# Exploring a minibinder against a prolyl-tRNA synthetase associated protein

The starting design is a 63-residue minibinder whose strands and helix lie against a prolyl-tRNA synthetase associated domain-containing protein from Bacillales. All structures and outcomes here are computed, and none has been checked by experiment.

Target: MDKDKKVYYTLEQLDIDYTVQQHEAVFTSEDVKAITPAIKGMHCKNLFLRNKKGDVHYLAVLPDTKNLNLKELSKTIDSTNLSFASPGRLNKYLKVEPGSVSIFSLINDDDTNVKLIIDRDILECNVINFHPNINTATISLPIDGFYKYIKTLNNDITYIS

Starting design: MSEEYEVVVRFYEKGGRRYLKIEVRRKGRRVQWLLVEYINDPEVLDEEFIKNIVEDLLEDARQ

Here is the predicted structure of the unmutated complex.
Amino acid sequence: MDKDKKVYYTLEQLDIDYTVQQHEAVFTSEDVKAITPAIKGMHCKNLFLRNKKGDVHYLAVLPDTKNLNLKELSKTIDSTNLSFASPGRLNKYLKVEPGSVSIFSLINDDDTNVKLIIDRDILECNVINFHPNINTATISLPIDGFYKYIKTLNNDITYIS
Amino acid sequence: MSEEYEVVVRFYEKGGRRYLKIEVRRKGRRVQWLLVEYINDPEVLDEEFIKNIVEDLLEDARQ
């Protein structure tokens, strides 16, 4: 099943309302500025991280306008030094390419290997936006739909401020 | 013949945001790379942080 179609199928099975917009490929937060005029709501960074040993992986989700301090995050979640996980690790655990990482990548984490970290600031919105595991489209969904999706995850979830 | 890799680390700013780009190159071609919005000031990034990323990227490149 195509990477994005698996996301749409999942949302439909959960009875979650959403819309999809197609656009040019997005790789950075600067690229997001090109789509923001047409796609309103909360835009997020989705960062794939690992601990120093490389045996624990995290997906951190925060507003695209906010900077994450890895040393501070390490302390907050009581982890050894955090680092960005390589594309090889990303493919292994979440089955997506760099630039296409999103909260929906956890659909591919069958063994719940990845710990989810949510910055509470992303919840201060009516509509939230994520890639459907491809970086040429964006899903917009109501915040209540986001909560409904999160409830289906078996992954360890930590909320930070 | 031995495989030789070149690793390039760049810090740059664009649109008021700071970026870290690390590339692994072989025979003049980029074979693996990572681009992230810069989270720590370059002065606070330690040698071990960069080393761990580079080791992962080199491992990927050997695949």

From the binder's third strand, Val36 rests on target Phe84 and Glu37 pairs with target Lys45. From its helix, Phe49 covers target Leu70, Ser83 and Phe84, while Asp56 and Asp60 meet target Arg50 and the Ser86 to Arg89 stretch. Each round makes substitutions in the template, the best binder so far.

## Round 1

Should V44Q with N52Y be kept or cut, or does it make no difference?

Result: No difference; predicted binding is flat. Loop position 44 has no lasting contact before or after. On the helix, Asn52 only grazes the target, and the larger tyrosine leans on target Lys52 without evident benefit. The template stays.

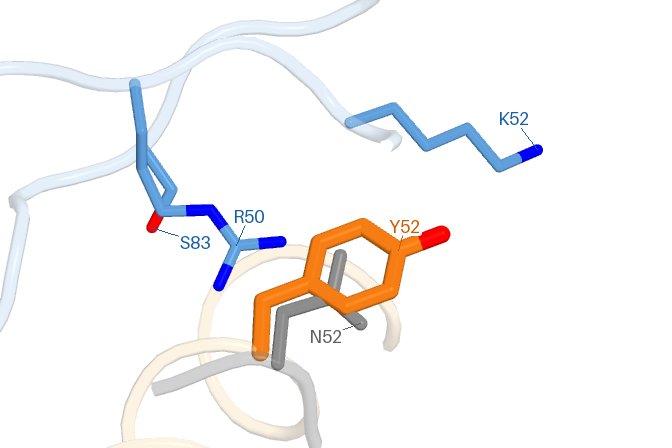
N52Y near target Arg50, Lys52 and Ser83, with the old side chain gray, the new one orange and target residues blue. Each close-up shows one of several predicted models, with close polar atoms joined by dashes; only those that persist from model to model count as bonds in the text.

## Round 2

What is the verdict on L34V with N52K?

Result: Unfavourable, with weaker predicted binding and no reliable pose. Valine shortens a strand residue that brushes target Phe84 and Ala85. Lysine brings positive charge near target Arg50 and Lys52, so repulsion is plausible, but either substitution could be responsible. Both are dropped.

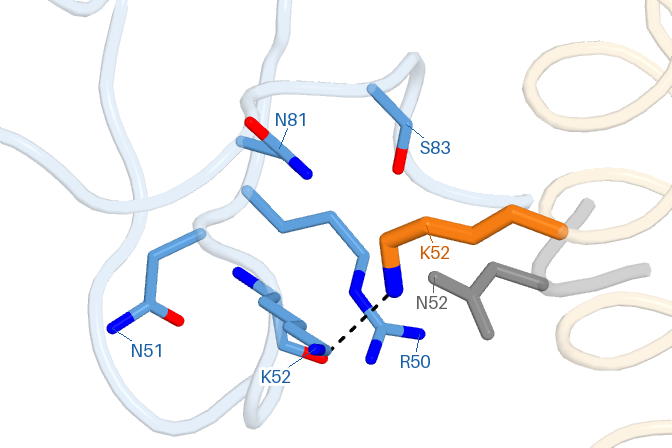
N52K beside target Arg50, Asn51, Lys52, Asn81 and Ser83.

## Round 3

Does W33F impair predicted binding?

Result: No, it is left intact. Both rings on the third strand merely skim target Pro87, suggesting that tryptophan's extra bulk contributes little. The template is unchanged.

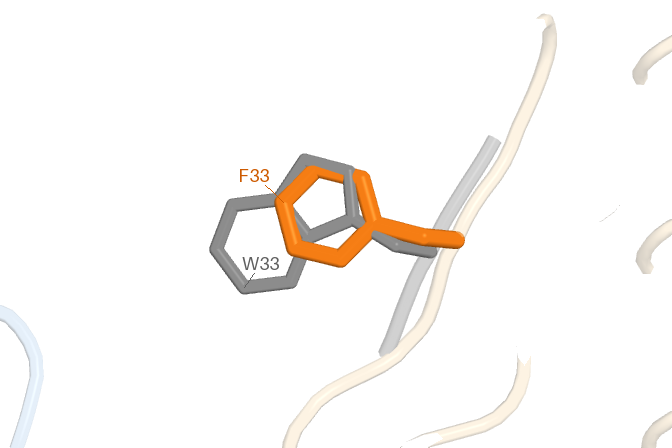
W33F, with no target residue near enough to draw.

## Round 4

Is the D60E variant predicted to bind more strongly than the template, or more weakly?

Result: More strongly. Glutamate keeps this helix position's hydrogen bonds to target Ser86 and the Gly88 backbone, and also packs against Gly88. Its extra methylene probably allows a closer fit with the same acidic group. D60E enters the template.

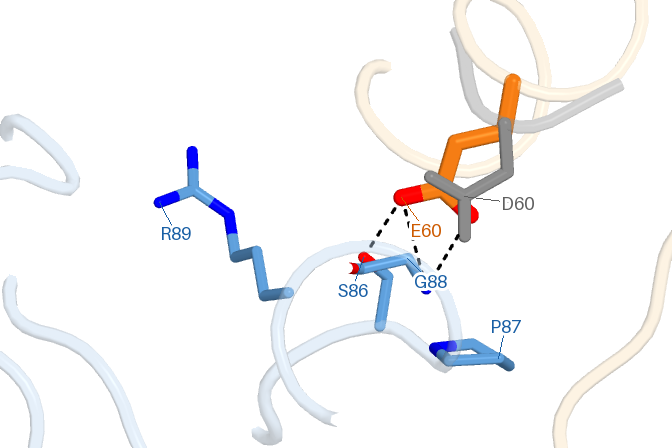
D60E with target Ser86, Pro87, Gly88 and Arg89.

## Round 5

What is the call on L34F with D56L: keep, cut or indifferent?

Result: Cut; predicted binding worsens sharply, and no dependable pose emerges. Asp56 forms salt bridges to target Arg50 and Arg89, which leucine cannot do. That loss is a likely cause, although phenylalanine could also crowd position 34.

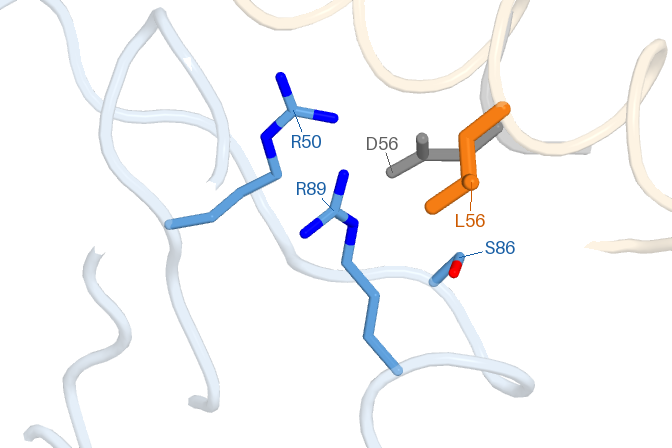
D56L overlaid on the template's pose, with target Arg50, Ser86 and Arg89.

## Round 6

How do E37L and V44E fare together?

Result: Unfavourably; binding is predicted to weaken, and the pose is uncertain. Leucine removes the strand's salt bridge to target Lys45, while glutamate adds charge at a loop position with no regular contact. Their effects cannot be separated, and neither is kept.

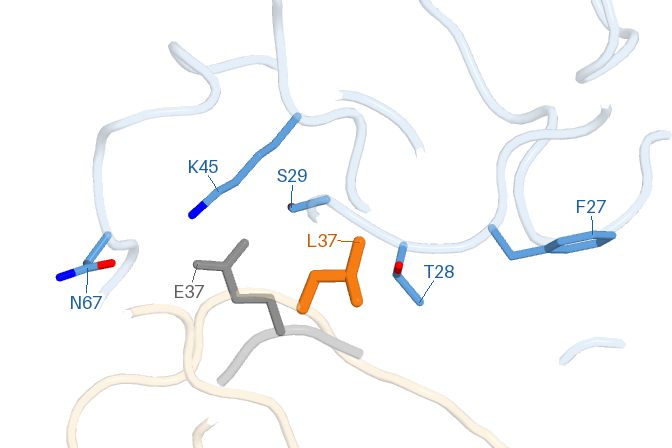
E37L overlaid on the template's pose, near target Thr28, Ser29 and Lys45.

## Round 7

Does E43D harm predicted binding?

Result: No, it stays about level. Unlike the unengaged glutamate, aspartate in this loop packs against target Leu70 and Lys71, making a backbone hydrogen bond and a salt bridge with the latter. Binder Lys14 meanwhile leaves target Glu30. The added contacts bring no net gain, so the template stands.

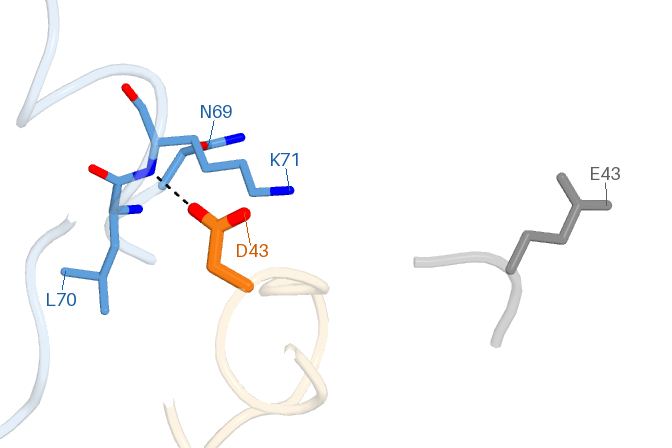
E43D near target Asn69, Leu70 and Lys71, with the old binder overlaid on the new pose.

## Round 8

Do E48D and D56Q make a stronger predicted binder or a weaker one?

Result: A much weaker one, with no trustworthy pose. Shortening helix residue Glu48 may disturb its links to target Lys52 and Asn81. Glutamine at 56 is polar but uncharged, so both arginine salt bridges are forfeited. The pair is discarded.

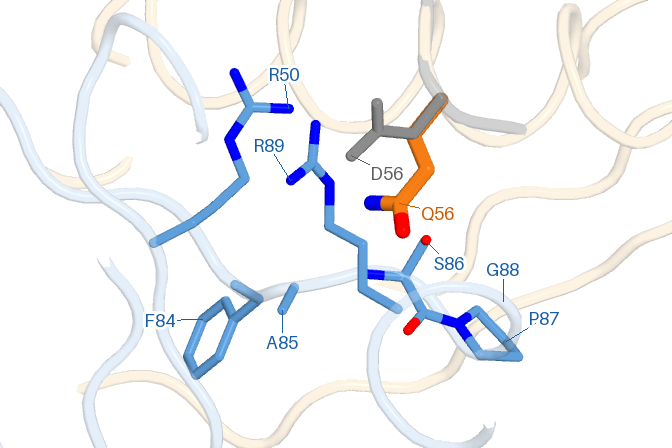
D56Q overlaid on the template's pose, with target Arg50 and Phe84 through Arg89.

## Round 9

Keep, cut or indifferent: Y38D with N52T?

Result: Keep; predicted binding improves. Loop residue Tyr38 has no stable contact, whereas aspartate takes over the salt bridge to target Lys45 from binder Glu37, which now bonds to the target's Ser29 backbone. Thr52 gives up asparagine's hydrogen bond to target Ser83. The new charge pairing may explain the gain, but it is not tested alone. Both join the template.

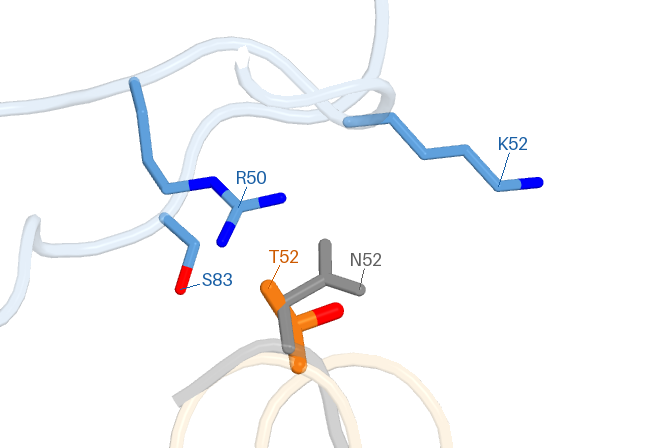
N52T beside target Arg50, Lys52 and Ser83.

## Round 10

What is the verdict on T52Y with D56Y?

Result: Strongly unfavourable, with far weaker predicted binding and no credible pose. Two large rings replace a lightly touching threonine and the aspartate that pairs with the target's arginines. Tyrosine at 52 is tolerated in round 1, so suspicion falls on losing Asp56. Neither is kept.

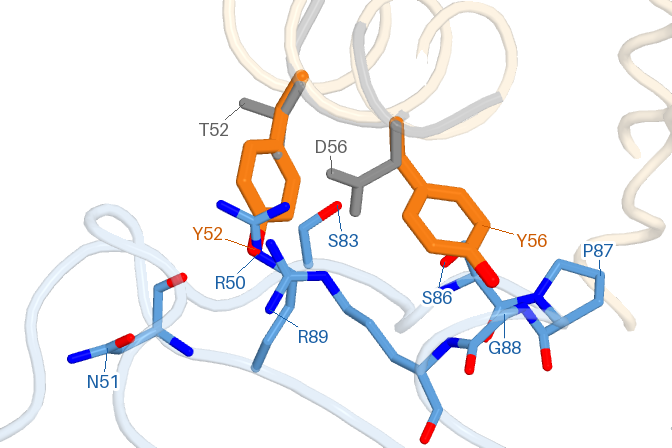
T52Y and D56Y overlaid on the template's pose, near target Arg50, Ser83, Ser86 and Arg89.

## Round 11

Do E37D and N40A impair predicted binding?

Result: No, it holds steady. Asp37 retains contact with target Thr28 and the Ser29 backbone, adding another hydrogen bond to Ser29. In the loop, alanine touches target Asn67 as asparagine does. With the contacts largely preserved, the template stays.

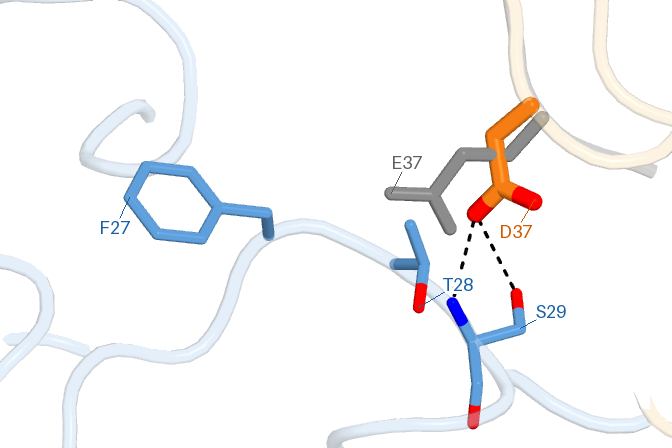
E37D with target Phe27, Thr28 and Ser29.

## Round 12

Is the variant with R17D and F49N a stronger or weaker predicted binder?

Result: A weaker one. On the second strand, Arg17 sits near target Lys33 and Lys45; aspartate pairs with Lys33 but meets like charge at target Glu30. Asn49 hydrogen-bonds to target Ser83 while losing phenylalanine's contacts with Leu70 and Phe84. The lost nonpolar packing may matter, though neither substitution is isolated. Both are dropped.

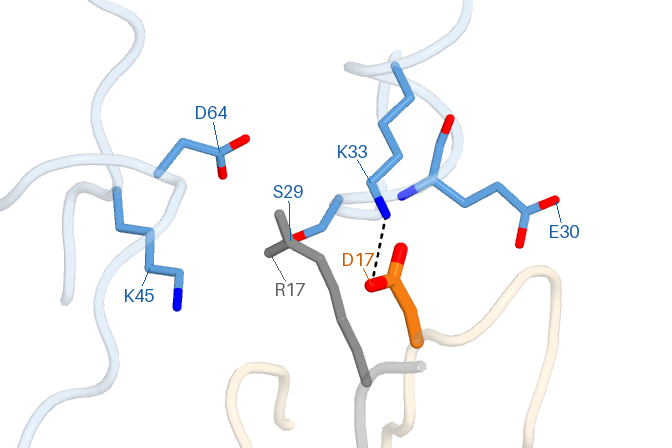
R17D among target Ser29, Glu30, Lys33, Lys45 and Asp64.

## Round 13

What is the call on E48Y with I53V: keep, cut or indifferent?

Result: Cut; predicted binding worsens. Tyr48 packs against target Lys52 and Asn81 but cannot retain glutamate's salt bridge to that lysine. Smaller Val53 still brushes target Phe84 but no longer Ser83. Either helix change could carry the cost.

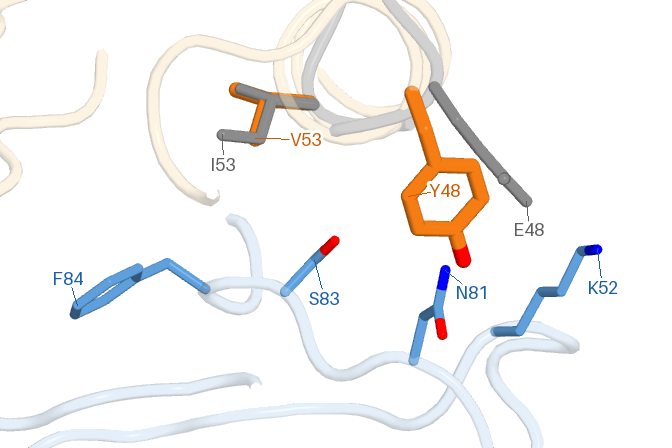
E48Y and I53V with target Lys52, Asn81, Ser83 and Phe84.

## Round 14

How do N40H and P42A fare together?

Result: Favourably; predicted binding improves. His40 trades packing on target Asn67 for glancing contact along Asn67 to Asn69, and position 42 remains unengaged. Binder Glu48 even loses its salt bridge. The contacts do not explain the gain, though removing proline might let the loop settle differently. Both enter the template.

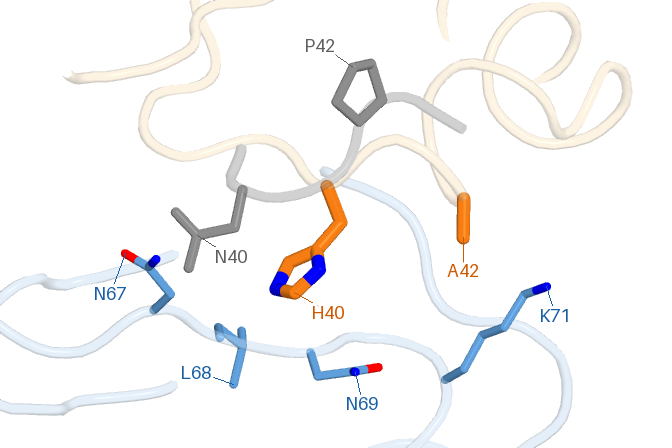
N40H and P42A near target Asn67, Leu68, Asn69 and Lys71.

## Round 15

Do Y19H and W33F harm predicted binding?

Result: No, it is essentially unchanged. Neither ring at strand position 19 holds a contact, and Phe33, like tryptophan, only skims target Pro87. Both positions appear peripheral, and the template stays.

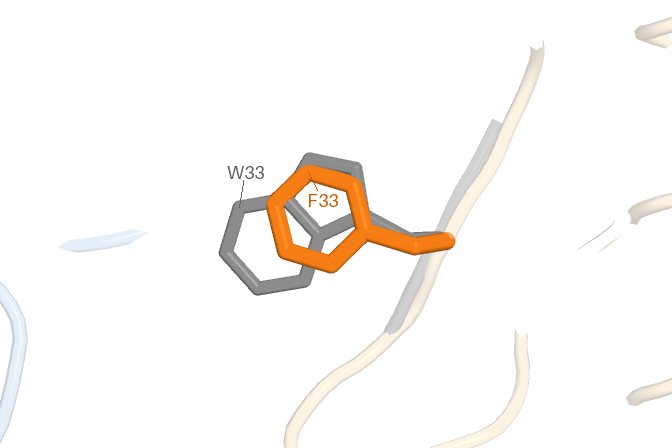
W33F, with no target residue close enough to show.

## Round 16

On the current template, does E43D give a stronger predicted binder or a weaker one?

Result: Neither; it is modelled to bind equivalently. Glu43 now packs against target Leu70 and hydrogen-bonds to its backbone, and the shorter acid does the same. The template is retained.

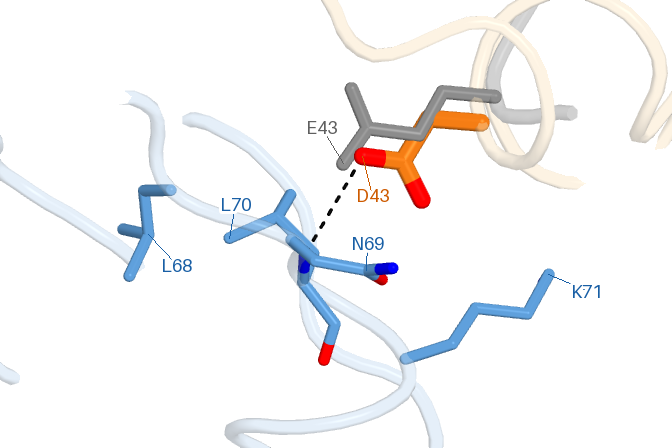
E43D beside target Leu68 through Lys71.

## Round 17

Keep, cut or indifferent: E37P?

Result: Indifferent; predicted binding is flat. Proline loses the hydrogen bonds to target Ser29 and rests on target Phe84 instead, perhaps compensating. With binder Asp38 present, position 37 apparently needs no acid. The template keeps glutamate.

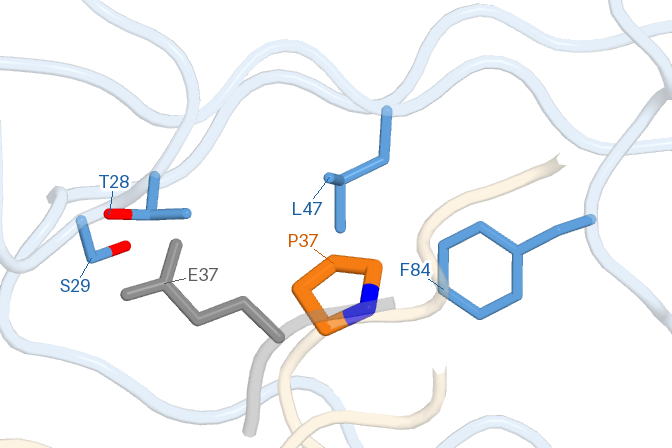
E37P near target Thr28, Ser29, Leu47 and Phe84.

## Round 18

What is the verdict on E43D with F49V?

Result: Favourable; predicted binding improves. Asp43 keeps its hold on target Leu70 and adds a salt bridge to Lys71. Val49 leaves target Leu70, stays on Phe84 and makes a backbone hydrogen bond to Ser83, while binder Ile39 also reaches Phe84. Since E43D alone is neutral on this template, the gain appears to need F49V, perhaps because a smaller nonpolar residue lets its neighbours approach. Both are carried forward.

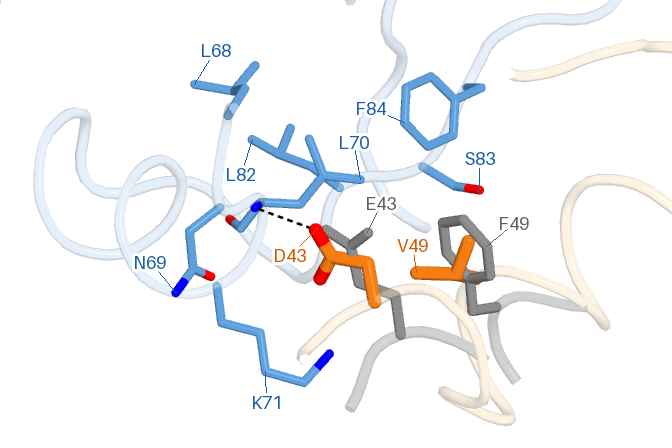
F49V and E43D with target Leu68 through Lys71 and Leu82 through Phe84.

## Round 19

Do Y19H and D41R impair predicted binding?

Result: No, they improve it. Histidine loses tyrosine's faint touch on target Ser29, and loop position 41 has no persistent contact with either charge. The contacts leave this gain unexplained. Both join the template.

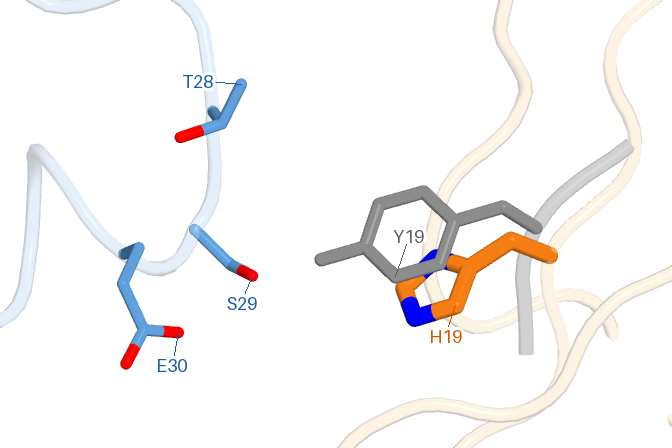
Y19H near target Thr28, Ser29 and Glu30.

## The final design

The best design comes from round 19 and carries Y19H, Y38D, N40H, D41R, P42A, E43D, F49V, N52T and D60E. It is predicted to bind far better than the start, with a confidently modelled interface.

Final design: MSEEYEVVVRFYEKGGRRHLKIEVRRKGRRVQWLLVEDIHRADVLDEEVIKTIVEDLLEEARQ

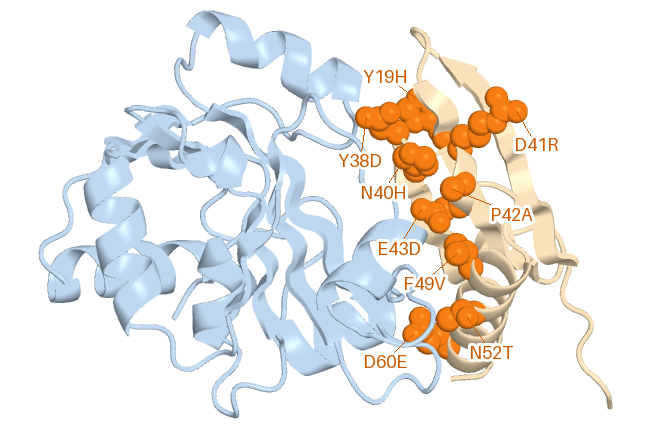
The final complex, with the target pale blue, the binder pale orange and side chains that differ from the start as orange spheres.

## What the target wants

The predictions favour acids facing the target's basic residues. Binder Asp56 bridges target Arg50 and Arg89, and every variant replacing it fares far worse, though each includes a second substitution. Position 60 prefers glutamate to aspartate against target Ser86 and Gly88. In the binder's loop, Asp38 meets target Lys45, and Asp43 and Asp46 meet target Lys71.

The predictions also favour nonpolar packing around target Phe84, supplied by binder Val36, Ile39, Val49 and Ile53. His40 lies along target Asn67 to Asn69, while binder positions 33 and 37 tolerate some variation.

Above all, they argue against an uncharged residue at 56. More tentatively, because the evidence comes from paired substitutions, they discourage lysine at 52, asparagine at 49, and replacing binder Leu34 or Glu48.